Side-chain changes in an antibody Fv against an ArsR-type protein

An arginine on a strand of the target, an HTH arsR-type domain-containing protein, lay where both chains of the starting antibody Fv could reach it. The rest of the site comprised neighbouring strand residues, a polar loop and a partly hydrophobic helical surface.

Target sequence: MVQFVHPARQDITLAGVLAALADPARLMIVKSLIGQKDCMSCTAAAPCPDMAKSTLSNHFRVLREAGLIHTTKQGVEHRNAVRVADINARFPGLLKTILKHADE

Starting design: VH: QVQLVQSGAEVKKPGASVKVSCKAFGYNLEDDYVHWVRQAPGQGLEWVGWILPVLEATNYAQKFQGRVTMTRDTSISTAYMELSRLRSDDTAVYYCARLNDHTWSFGIWGQGTMVTVSS VL: DIQMTQSPSSVSASVGDRVTIACRASESVRSRLNWYQQRPGKAPQLLIYAASSLASGVPSRFSGSGSGTDFTLTINSLQPEDFATYYCQQNTNGPYTFGGGTKLEIK

Folding the sequences together gives this model.
């Protein structure tokens, strides 16, 4: 049984968020999840990044441990969402500004 | 008590625009996606799009691209959907709904706004 | 876009009957399928999420099953308040599309 670790809102740090988003793949994952496209599913609407599944899962772990996403159980599958309310409460405007420029 | 309250019915002529409001009570509008769904008389439900108020991020069904704009005013806890270049087949009840990001479902719906487009 | 097909489009039944309603997706939606009930003149209300999980306050006579592309809503022992229109909805990826609806009428 995999246990997912999610920091509490007050434990989310600016340095942790910035470090997690310093990777172009993780920026793309966050943008995709905001758009409600689950790139773990690799559908036509949300194609997989060109990377190994284990690498993709590790990116999700890094985002999760930084407090950027939460993972919930939906039957036998897991589903990821960006913790938009928590990040905005901690760092107002930060996520919006980062995502505005995320295609660079 | 959590609820969404929408603006009143509208009658419009073809070619006009309509702007429907959806006011949130009992929660922070910025916290969740607001989806818009419409229903033509005697017909089924049709997804129009969503806005994530805190980011001003939007996504529209392809059918409505270029004609729909979703906005918000967080100071009054209100989301808006504006549909332009109205046609008679835009006659429908327009609903706003809050997405629950734990169940991925629409648990809270506005009461609906009837928009009638006629000559 | 993922297309959702419901059948039948309408069904007539009596209080106490058991009714099943089918929903088919044009591609796999795994278990990311919701059911809504809509009474005349009212907004839809959530019945079932994640294919089979009952929403809060929904009577146990409602059940959902299926995964992938084929899903079923079952109503056991129909009550007068159950005569309504039922919609499935997928939420795998946007756009979140609905089935065409199934109207359940009193016989």
């Amino acid at each position: 049984m995999v246990q997912f670790v999610h920091p509490a809102r007050q434990d989310i740090t600016l340095a942790g968020v910035l470090a997690a988003l310093a990777d172009p793949a993780r920026l793309m994952i966050v943008k995709s999840l905001i758009g409600q496209k689950d790139c773990m599913s690799c559908t036509a609407a949300a194609p997989c990044p060109d990377m190994a599944k284990s690498t993709l899962s590790n990116h999700f772990r890094v985002l999760r441990e930084a407090g950027l996403i939460h993972t919930t159980k939906q039957g036998v599958e897991h589903r990821n969402a960006v913790r938009v309310a928590d990040i905005n409460a901690r760092f107002p405007g930060l996520l919006k500004t980062i995502l505005k420029h995320a295609d660079e | 008590q959590v609820q969404l309250v929408q603006s009143g019915a509208e009658v419009k002529k073809p070619g006009a625009s309509v702007k429907v409001s959806c006011k949130a009570f009992g929660y922070n509008l910025e916290d969740d996606y607001v989806h818009w769904v419409r229903q033509a008389p005697g017909q089924g439900l049709e997804w129009v799009g969503w806005i994530l108020p805190v980011l001003e991020a939007t996504n529209y069904a392809q059918k409505f691209q270029g004609r729909v704009t979703m906005t918000r005013d967080t100071s009054i806890s209100t989301a808006y959907m504006e549909l332009s270049r109205l046609r008679s087949d835009d006659t429908a009840v327009y609903y706003c709904a809050r997405l629950n990001d734990h169940t991925w479902s629409f648990g809270i719906w506005g009461q609906g706004t009837m928009v009638t487009v006629s000559s | 876009d993922i297309q959702m097909t419901q059948s039948p489009s309408s069904v007539s039944a009596s209080v106490g009957d058991r009714v099943t309603i089918a929903c088919r997706a044009s591609e796999s939606v795994r278990s990311r399928l919701n059911w809504y009930q809509q009474r005349p003149g009212k907004a839809p209300q959530l019945l079932i999420y994640a294919a089979s999980s009952l929403a809060s306050g929904v009577p146990s006579r409602f059940s959902g099953s299926g995964s992938g592309t084929d899903f079923t809503l079952t109503i056991n022992s129909l009550q007068p308040e159950d005569f309504a229109t039922y919609y499935c909805q997928q939420n795998t990826n946007g756009p979140y599309t609905f089935g065409g609806g199934t109207k359940l009428e009193i016989k």

All structures and binding outcomes described here were computed, not measured. Binder residues carry H: for the heavy chain or L: for the light chain, target residues have no prefix, and numbering is sequential along each chain.

The first variant combined H:Asp31→Leu and H:Tyr33→Ser in CDR-H1. The aspartate had rested on Ala85, while the tyrosine had lain against Gln36 and hydrogen-bonded to the Ile34 backbone. Together the changes were predicted to impair binding. Leucine still met Ala85, and both the serine and H:His35 bonded to Gln36. These bonds may not have repaid the loss of the tyrosine's contacts, although either change could have been responsible.

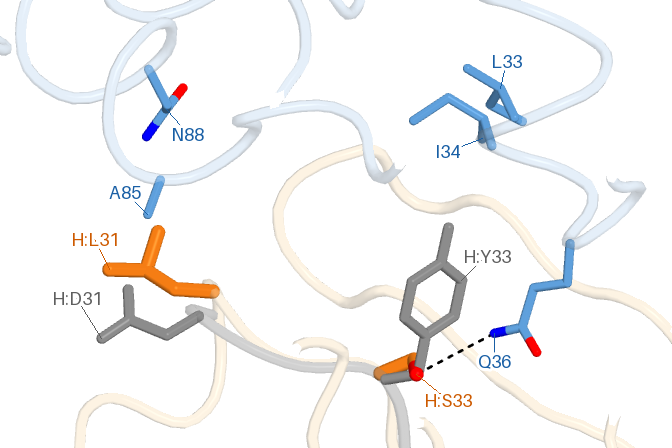
H:Asp31→Leu and H:Tyr33→Ser near Ile34, Gln36 and Ala85, with old side chains gray, new ones orange and target residues blue. The close-ups each come from a single predicted structure, whose polar contacts are dashed; the text counts only contacts that most of the models share.

H:Asp101→Thr altered a CDR-H3 residue that had only grazed His70. The complex was predicted to hold together more tightly than the starting one, and this became the best design so far. Threonine made a hydrogen bond with His70 involving the backbone and settled against Ala81, while L:Tyr96 lost its packing with Gln36. A small, uncharged side chain probably suited these strands better than a carboxylate, which is costly to remove from water.

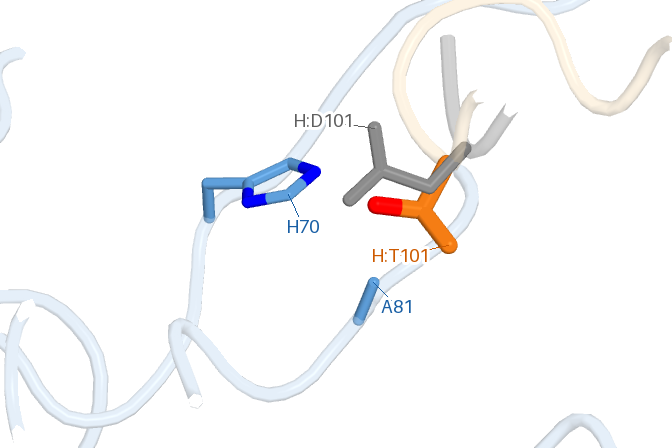
H:Asp101→Thr with His70 and Ala81.

H:Asp31→Ile replaced only the aspartate beside Ala85. This was expected to leave the binder less able to bind than the best design so far. Isoleucine kept that contact, but H:Leu52 came away from Val84. A hydrophobic, branched residue may have fitted poorly here, which would also agree with the earlier leucine result.

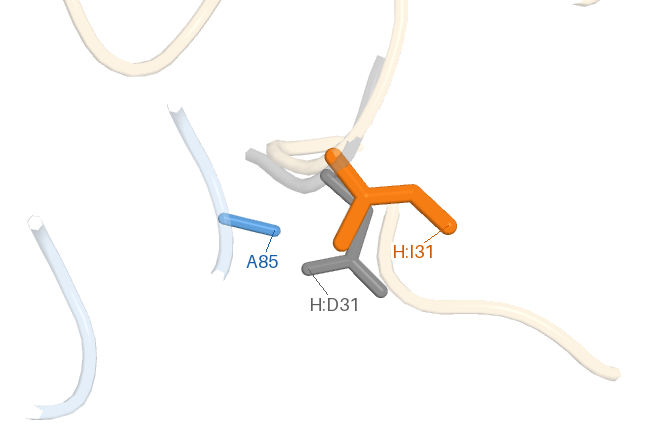
H:Asp31→Ile beside Ala85.

H:Trp104→Phe shrank a CDR-H3 ring that had touched Gln36, Gln74, Ala81 and the arginine shared by both chains, Arg79. The change made essentially no difference to predicted binding and was not kept. Phenylalanine reached only Arg79 and Ala81, suggesting that these were the more useful partners of the ring.

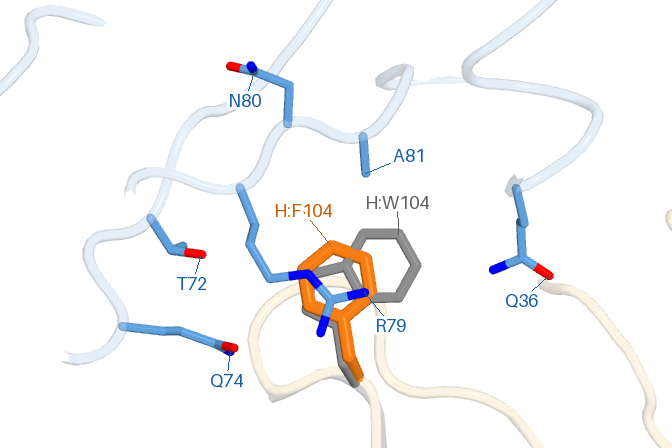
H:Trp104→Phe among Gln36, Gln74, Arg79 and Ala81.

In CDR-L2, L:Ala50→Pro changed a residue lying against Gln74. The modelled complex was about as tight as that of the best design so far, so alanine stayed. Proline preserved the contact and added a backbone hydrogen bond with Gln74, and L:Ser31 bonded to Glu77, but H:Thr101 lost its bond to His70. Gains and losses may have cancelled.

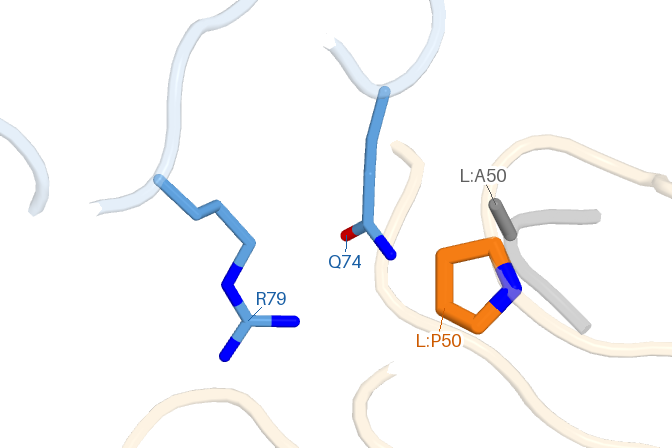
L:Ala50→Pro with Gln74 and Arg79.

H:His102→Asn and L:Asn91→Trp altered both CDR3 loops. The histidine had leaned on His70 and Thr72, and the light-chain asparagine had hydrogen-bonded to Arg79. This variant was predicted to be far less able to bind. H:Asn102 bonded to His70 without the former packing, L:Trp91 pressed against Gln74 and Arg79 without the former bonds, and the H:Thr101 bond to His70 disappeared. Losing the histidine ring, accommodating a bulky tryptophan, or both could have caused the drop.

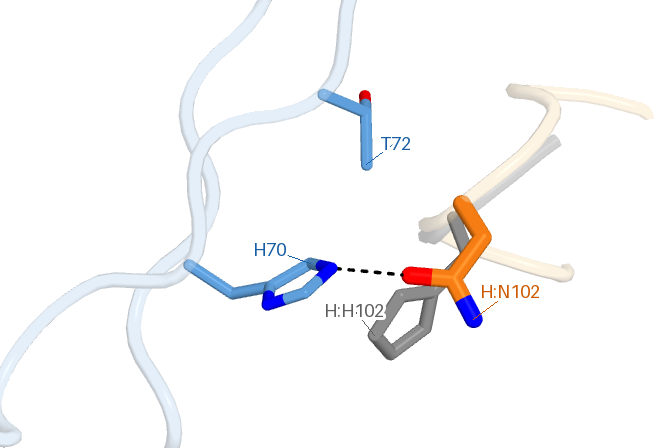
H:His102→Asn with His70 and Thr72.

H:Asp31→Glu, next to Ala85, was paired with H:Leu55→Asn, at a CDR-H2 position that had contacted Ile34 and Lys96. The pair was computed to impair binding severely. Glutamate still met Ala85, but asparagine only skimmed Ile34, Lys96 and Leu99, and its neighbours H:Leu52 and H:Val54 lost contact with Val84 and Asn88, respectively. A polar amide on this greasy helical surface was a plausible cause, though its effect was not isolated.

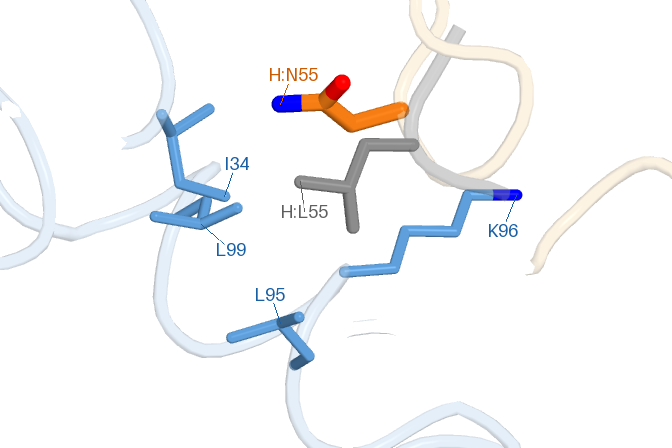
H:Leu55→Asn facing Ile34, Leu95, Lys96 and Leu99.

Another variant joined H:Leu52→Ile in CDR-H2 with H:Thr103→Ala in CDR-H3. The leucine had spanned Ile34 and Val84, and the threonine had shared a backbone hydrogen bond with Gln74. The complex was predicted to be less tight than that of the best design so far. Alanine retained the bond, whereas isoleucine reached only Ile34, which cast suspicion on the CDR-H2 change.

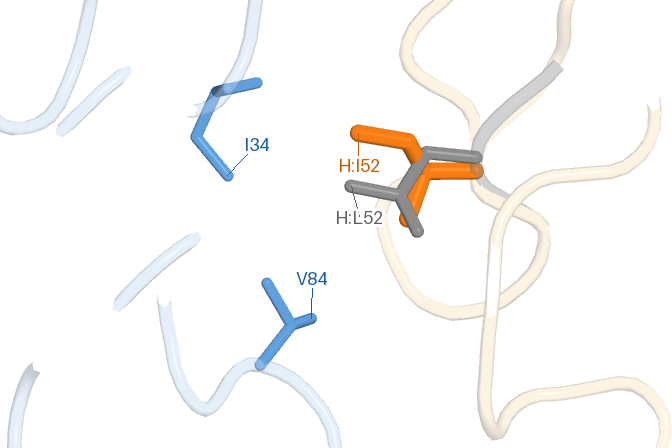
H:Leu52→Ile with Ile34 and Val84.

H:Leu52→Ile was then made alone, again replacing the leucine that touched Ile34 and Val84. It was expected to leave the binder less able to bind, so the alanine was not needed for a loss. Both H:Ile52 and H:Val54 missed Val84, although H:Leu55 gained Leu95. Isoleucine branches closer to the backbone than leucine, so shape probably mattered here as well as hydrophobicity.

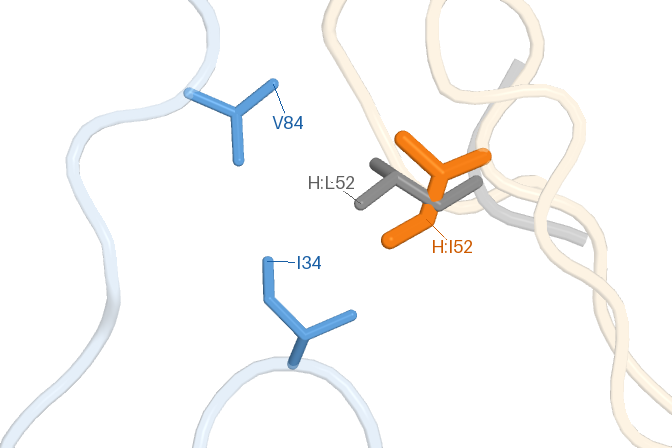
H:Leu52→Ile beside Ile34 and Val84.

H:Val54→Phe enlarged a CDR-H2 residue that had sat against Val84 and Asn88. The change was predicted to improve binding and was carried forward. The ring contacted Val84, Leu95 and Lys96, H:Asp31 gained a hydrogen bond to Asn88, and H:Leu55 exchanged Ile34 for Leu99. Fuller coverage of the hydrophobic helical surface probably outweighed the loss of contact between H:Leu52 and Val84.

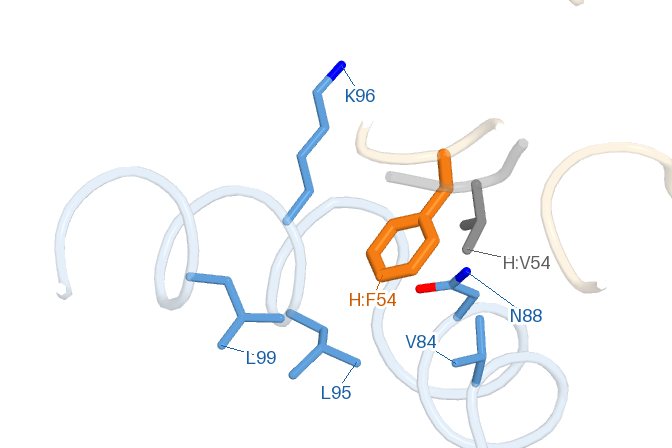
H:Val54→Phe among Val84, Asn88, Leu95 and Lys96.

H:Thr101→Lys replaced the threonine that engaged His70 and Ala81. The modelled complex was far less tight than that of the best design so far. Lysine kept Ala81 but lost the His70 bond, while H:His102 parted from Thr72 and H:Trp104 from Gln36 and Gln74. Since threonine outranked both aspartate and lysine, the position seemed to prefer a compact neutral residue to either charge.

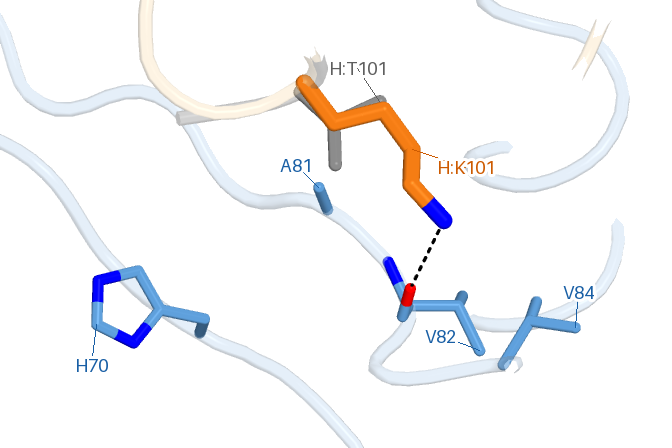
H:Thr101→Lys near His70, Ala81 and Val84.

H:Asp32→Tyr in CDR-H1 and L:Pro95→Arg in CDR-L3 replaced residues with no lasting target contact. The variant was predicted to be better able to bind, and both changes were kept. Tyrosine merely brushed Ala85, and arginine found no steady partner. Elsewhere, H:Leu55 regained Ile34, L:Gly94 formed a backbone-to-backbone hydrogen bond with Gln36, and L:Tyr96 closed against the same glutamine. The benefit may have come indirectly through loop shape, and neither change could be credited alone.

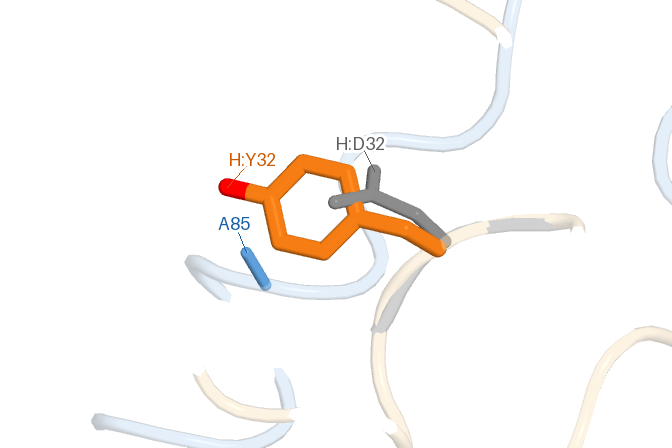
H:Asp32→Tyr near Ala85.

L:Asn91→Leu removed the CDR-L3 asparagine that hydrogen-bonded to Arg79. Predicted binding was about the same, and asparagine was retained. Leucine made only glancing contact with Arg79, so those bonds appeared dispensable. Their loss alone was therefore an unlikely explanation for the earlier result with tryptophan here.

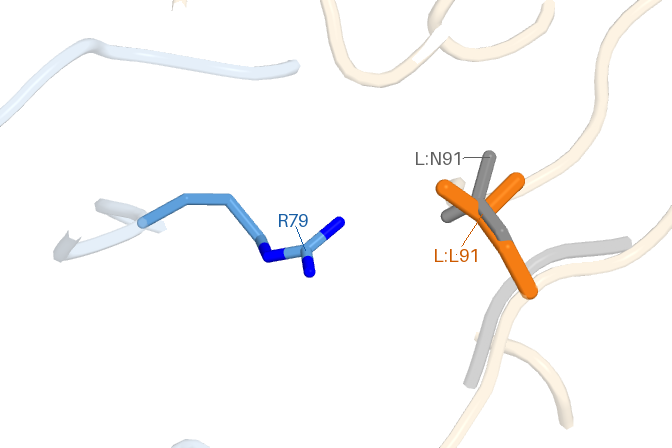
L:Asn91→Leu beside Arg79.

H:Tyr32→Asn exchanged the tyrosine that lightly touched Ala85. The complex was computed to be about as tight as that of the best design so far, which kept its tyrosine. Asparagine had no persistent contact, while H:Phe54 picked up Asn88. The ring thus seemed unnecessary, and the earlier gain may have come from removing the aspartate or from L:Arg95.

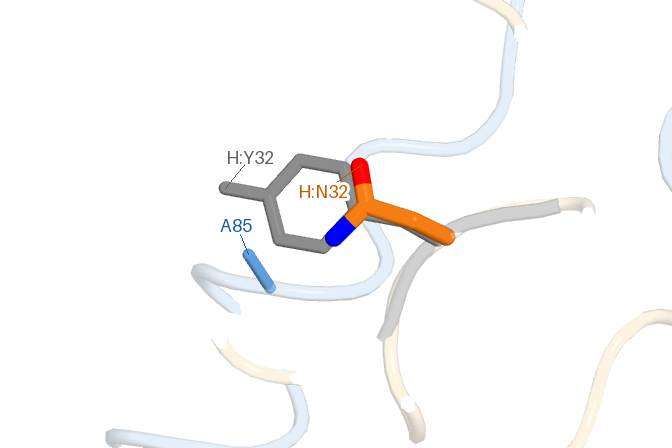
H:Tyr32→Asn near Ala85.

L:Arg32→Tyr changed a CDR-L1 arginine that formed salt bridges with Asp38 and Glu77 but also lay against the positive Arg79. The variant was expected to be about equally able to bind and was not adopted. Tyrosine rested on Gln74, Glu77 and Arg79, and L:Arg30 bonded to the Cys42 backbone. New contacts and relief of repulsion may have offset the lost salt bridges.

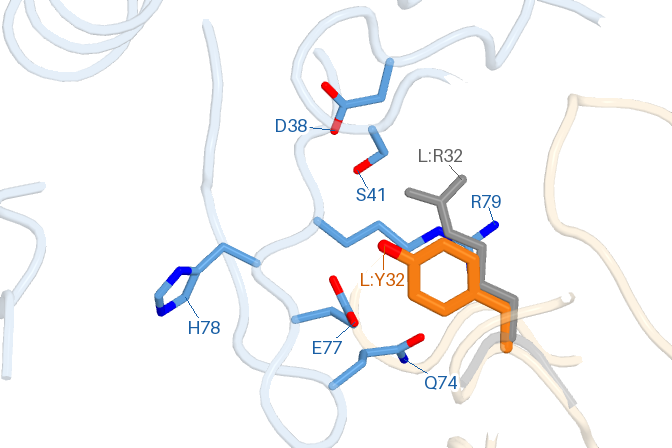
L:Arg32→Tyr among Asp38, Gln74, Glu77 and Arg79.

H:Thr103→Tyr enlarged a CDR-H3 residue that by then only grazed Gln74. The change made no appreciable difference to predicted binding, so threonine stayed. Tyrosine touched Gln74 just as faintly, its ring apparently finding no further surface to cover.

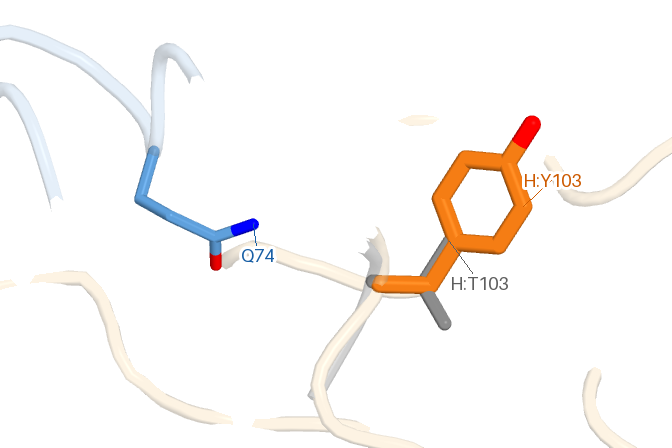
H:Thr103→Tyr beside Gln74.

L:Asn93→Asp put a charge on a CDR-L3 residue in loose contact with Gly35, Gln36, Lys37 and Ser41. The modelled complex was about as tight as before, and the change was set aside. Aspartate skirted the same residues and Asp38 but formed no salt bridge with Lys37, probably remaining too loosely engaged to matter.

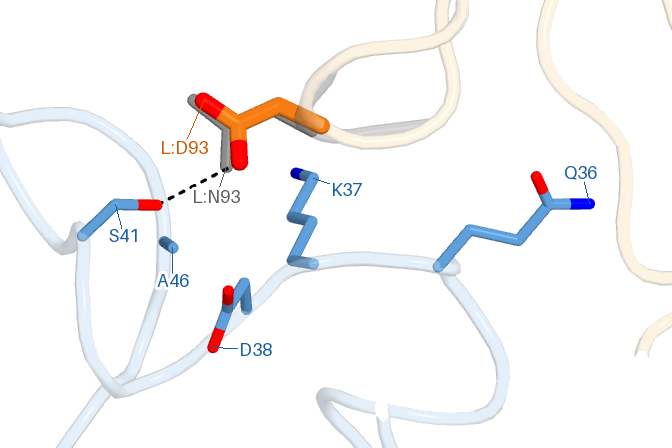
L:Asn93→Asp near Gln36, Lys37, Asp38 and Ser41.

H:Phe106→Leu altered a CDR-H3 residue without steady target contact. The binder was predicted to remain about as able to bind, and phenylalanine stayed. Leucine also stood clear of the target, and presumably either side chain could support the loop.

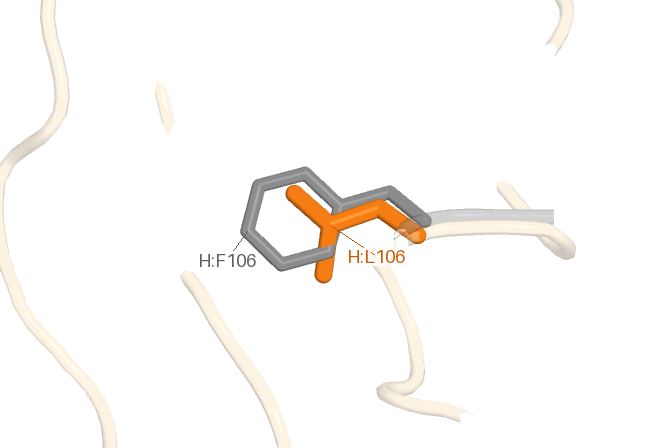
H:Phe106→Leu, with no target residue close enough to be drawn.

The best design overall carried H:Asp32→Tyr, H:Val54→Phe, H:Asp101→Thr and L:Pro95→Arg. It was predicted to bind far better than the starting design, and its interface was modelled with confidence.

Final design: VH: QVQLVQSGAEVKKPGASVKVSCKAFGYNLEDYYVHWVRQAPGQGLEWVGWILPFLEATNYAQKFQGRVTMTRDTSISTAYMELSRLRSDDTAVYYCARLNTHTWSFGIWGQGTMVTVSS VL: DIQMTQSPSSVSASVGDRVTIACRASESVRSRLNWYQQRPGKAPQLLIYAASSLASGVPSRFSGSGSGTDFTLTINSLQPEDFATYYCQQNTNGRYTFGGGTKLEIK

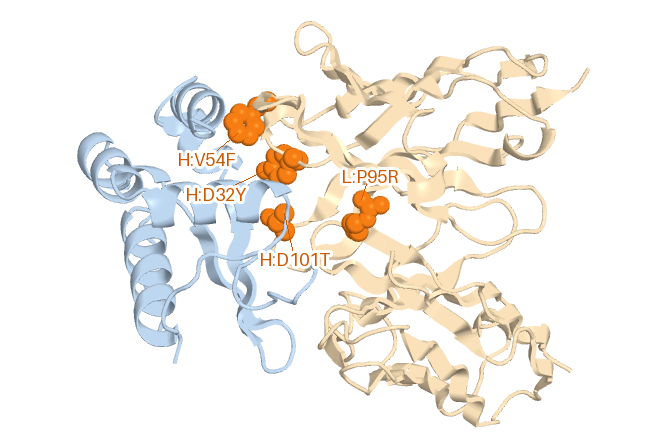
The whole final complex, with the target pale blue, the binder pale orange and side chains that differ from the start as orange spheres.

On the target's helices, the predictions favored hydrophobic CDR-H2 residues of suitable shape: H:Leu52 against Ile34, aromatic H:Phe54 across Val84, Leu95 and Lys96, and probably H:Leu55 beside Ile34 and Leu99. They also favored keeping H:Asp31 near Ala85 and Asn88. Along the strands they preferred small, neutral H:Thr101, although its own contacts were not prominent in the final model, and accepted either tryptophan or phenylalanine at H:104 over Arg79 and Ala81. H:Tyr33 at Ile34 and Gln36 and H:His102 at His70 and Thr72 seemed worth preserving, though neither was changed alone.

The light chain met Gln36 through L:Gly94 and L:Tyr96, Glu77 through L:Arg30 and L:Arg32, and Arg79 through L:Asn91, yet it tolerated every single change tried. The predictions favored H:Tyr32 with L:Arg95 as a pair, despite their scant contact with the target. They disfavored a charge at H:101 and isoleucine at H:31 or H:52 and, on the weaker evidence of paired changes, a polar residue at H:55, loss of the rings at H:33 or H:102, and tryptophan at L:91.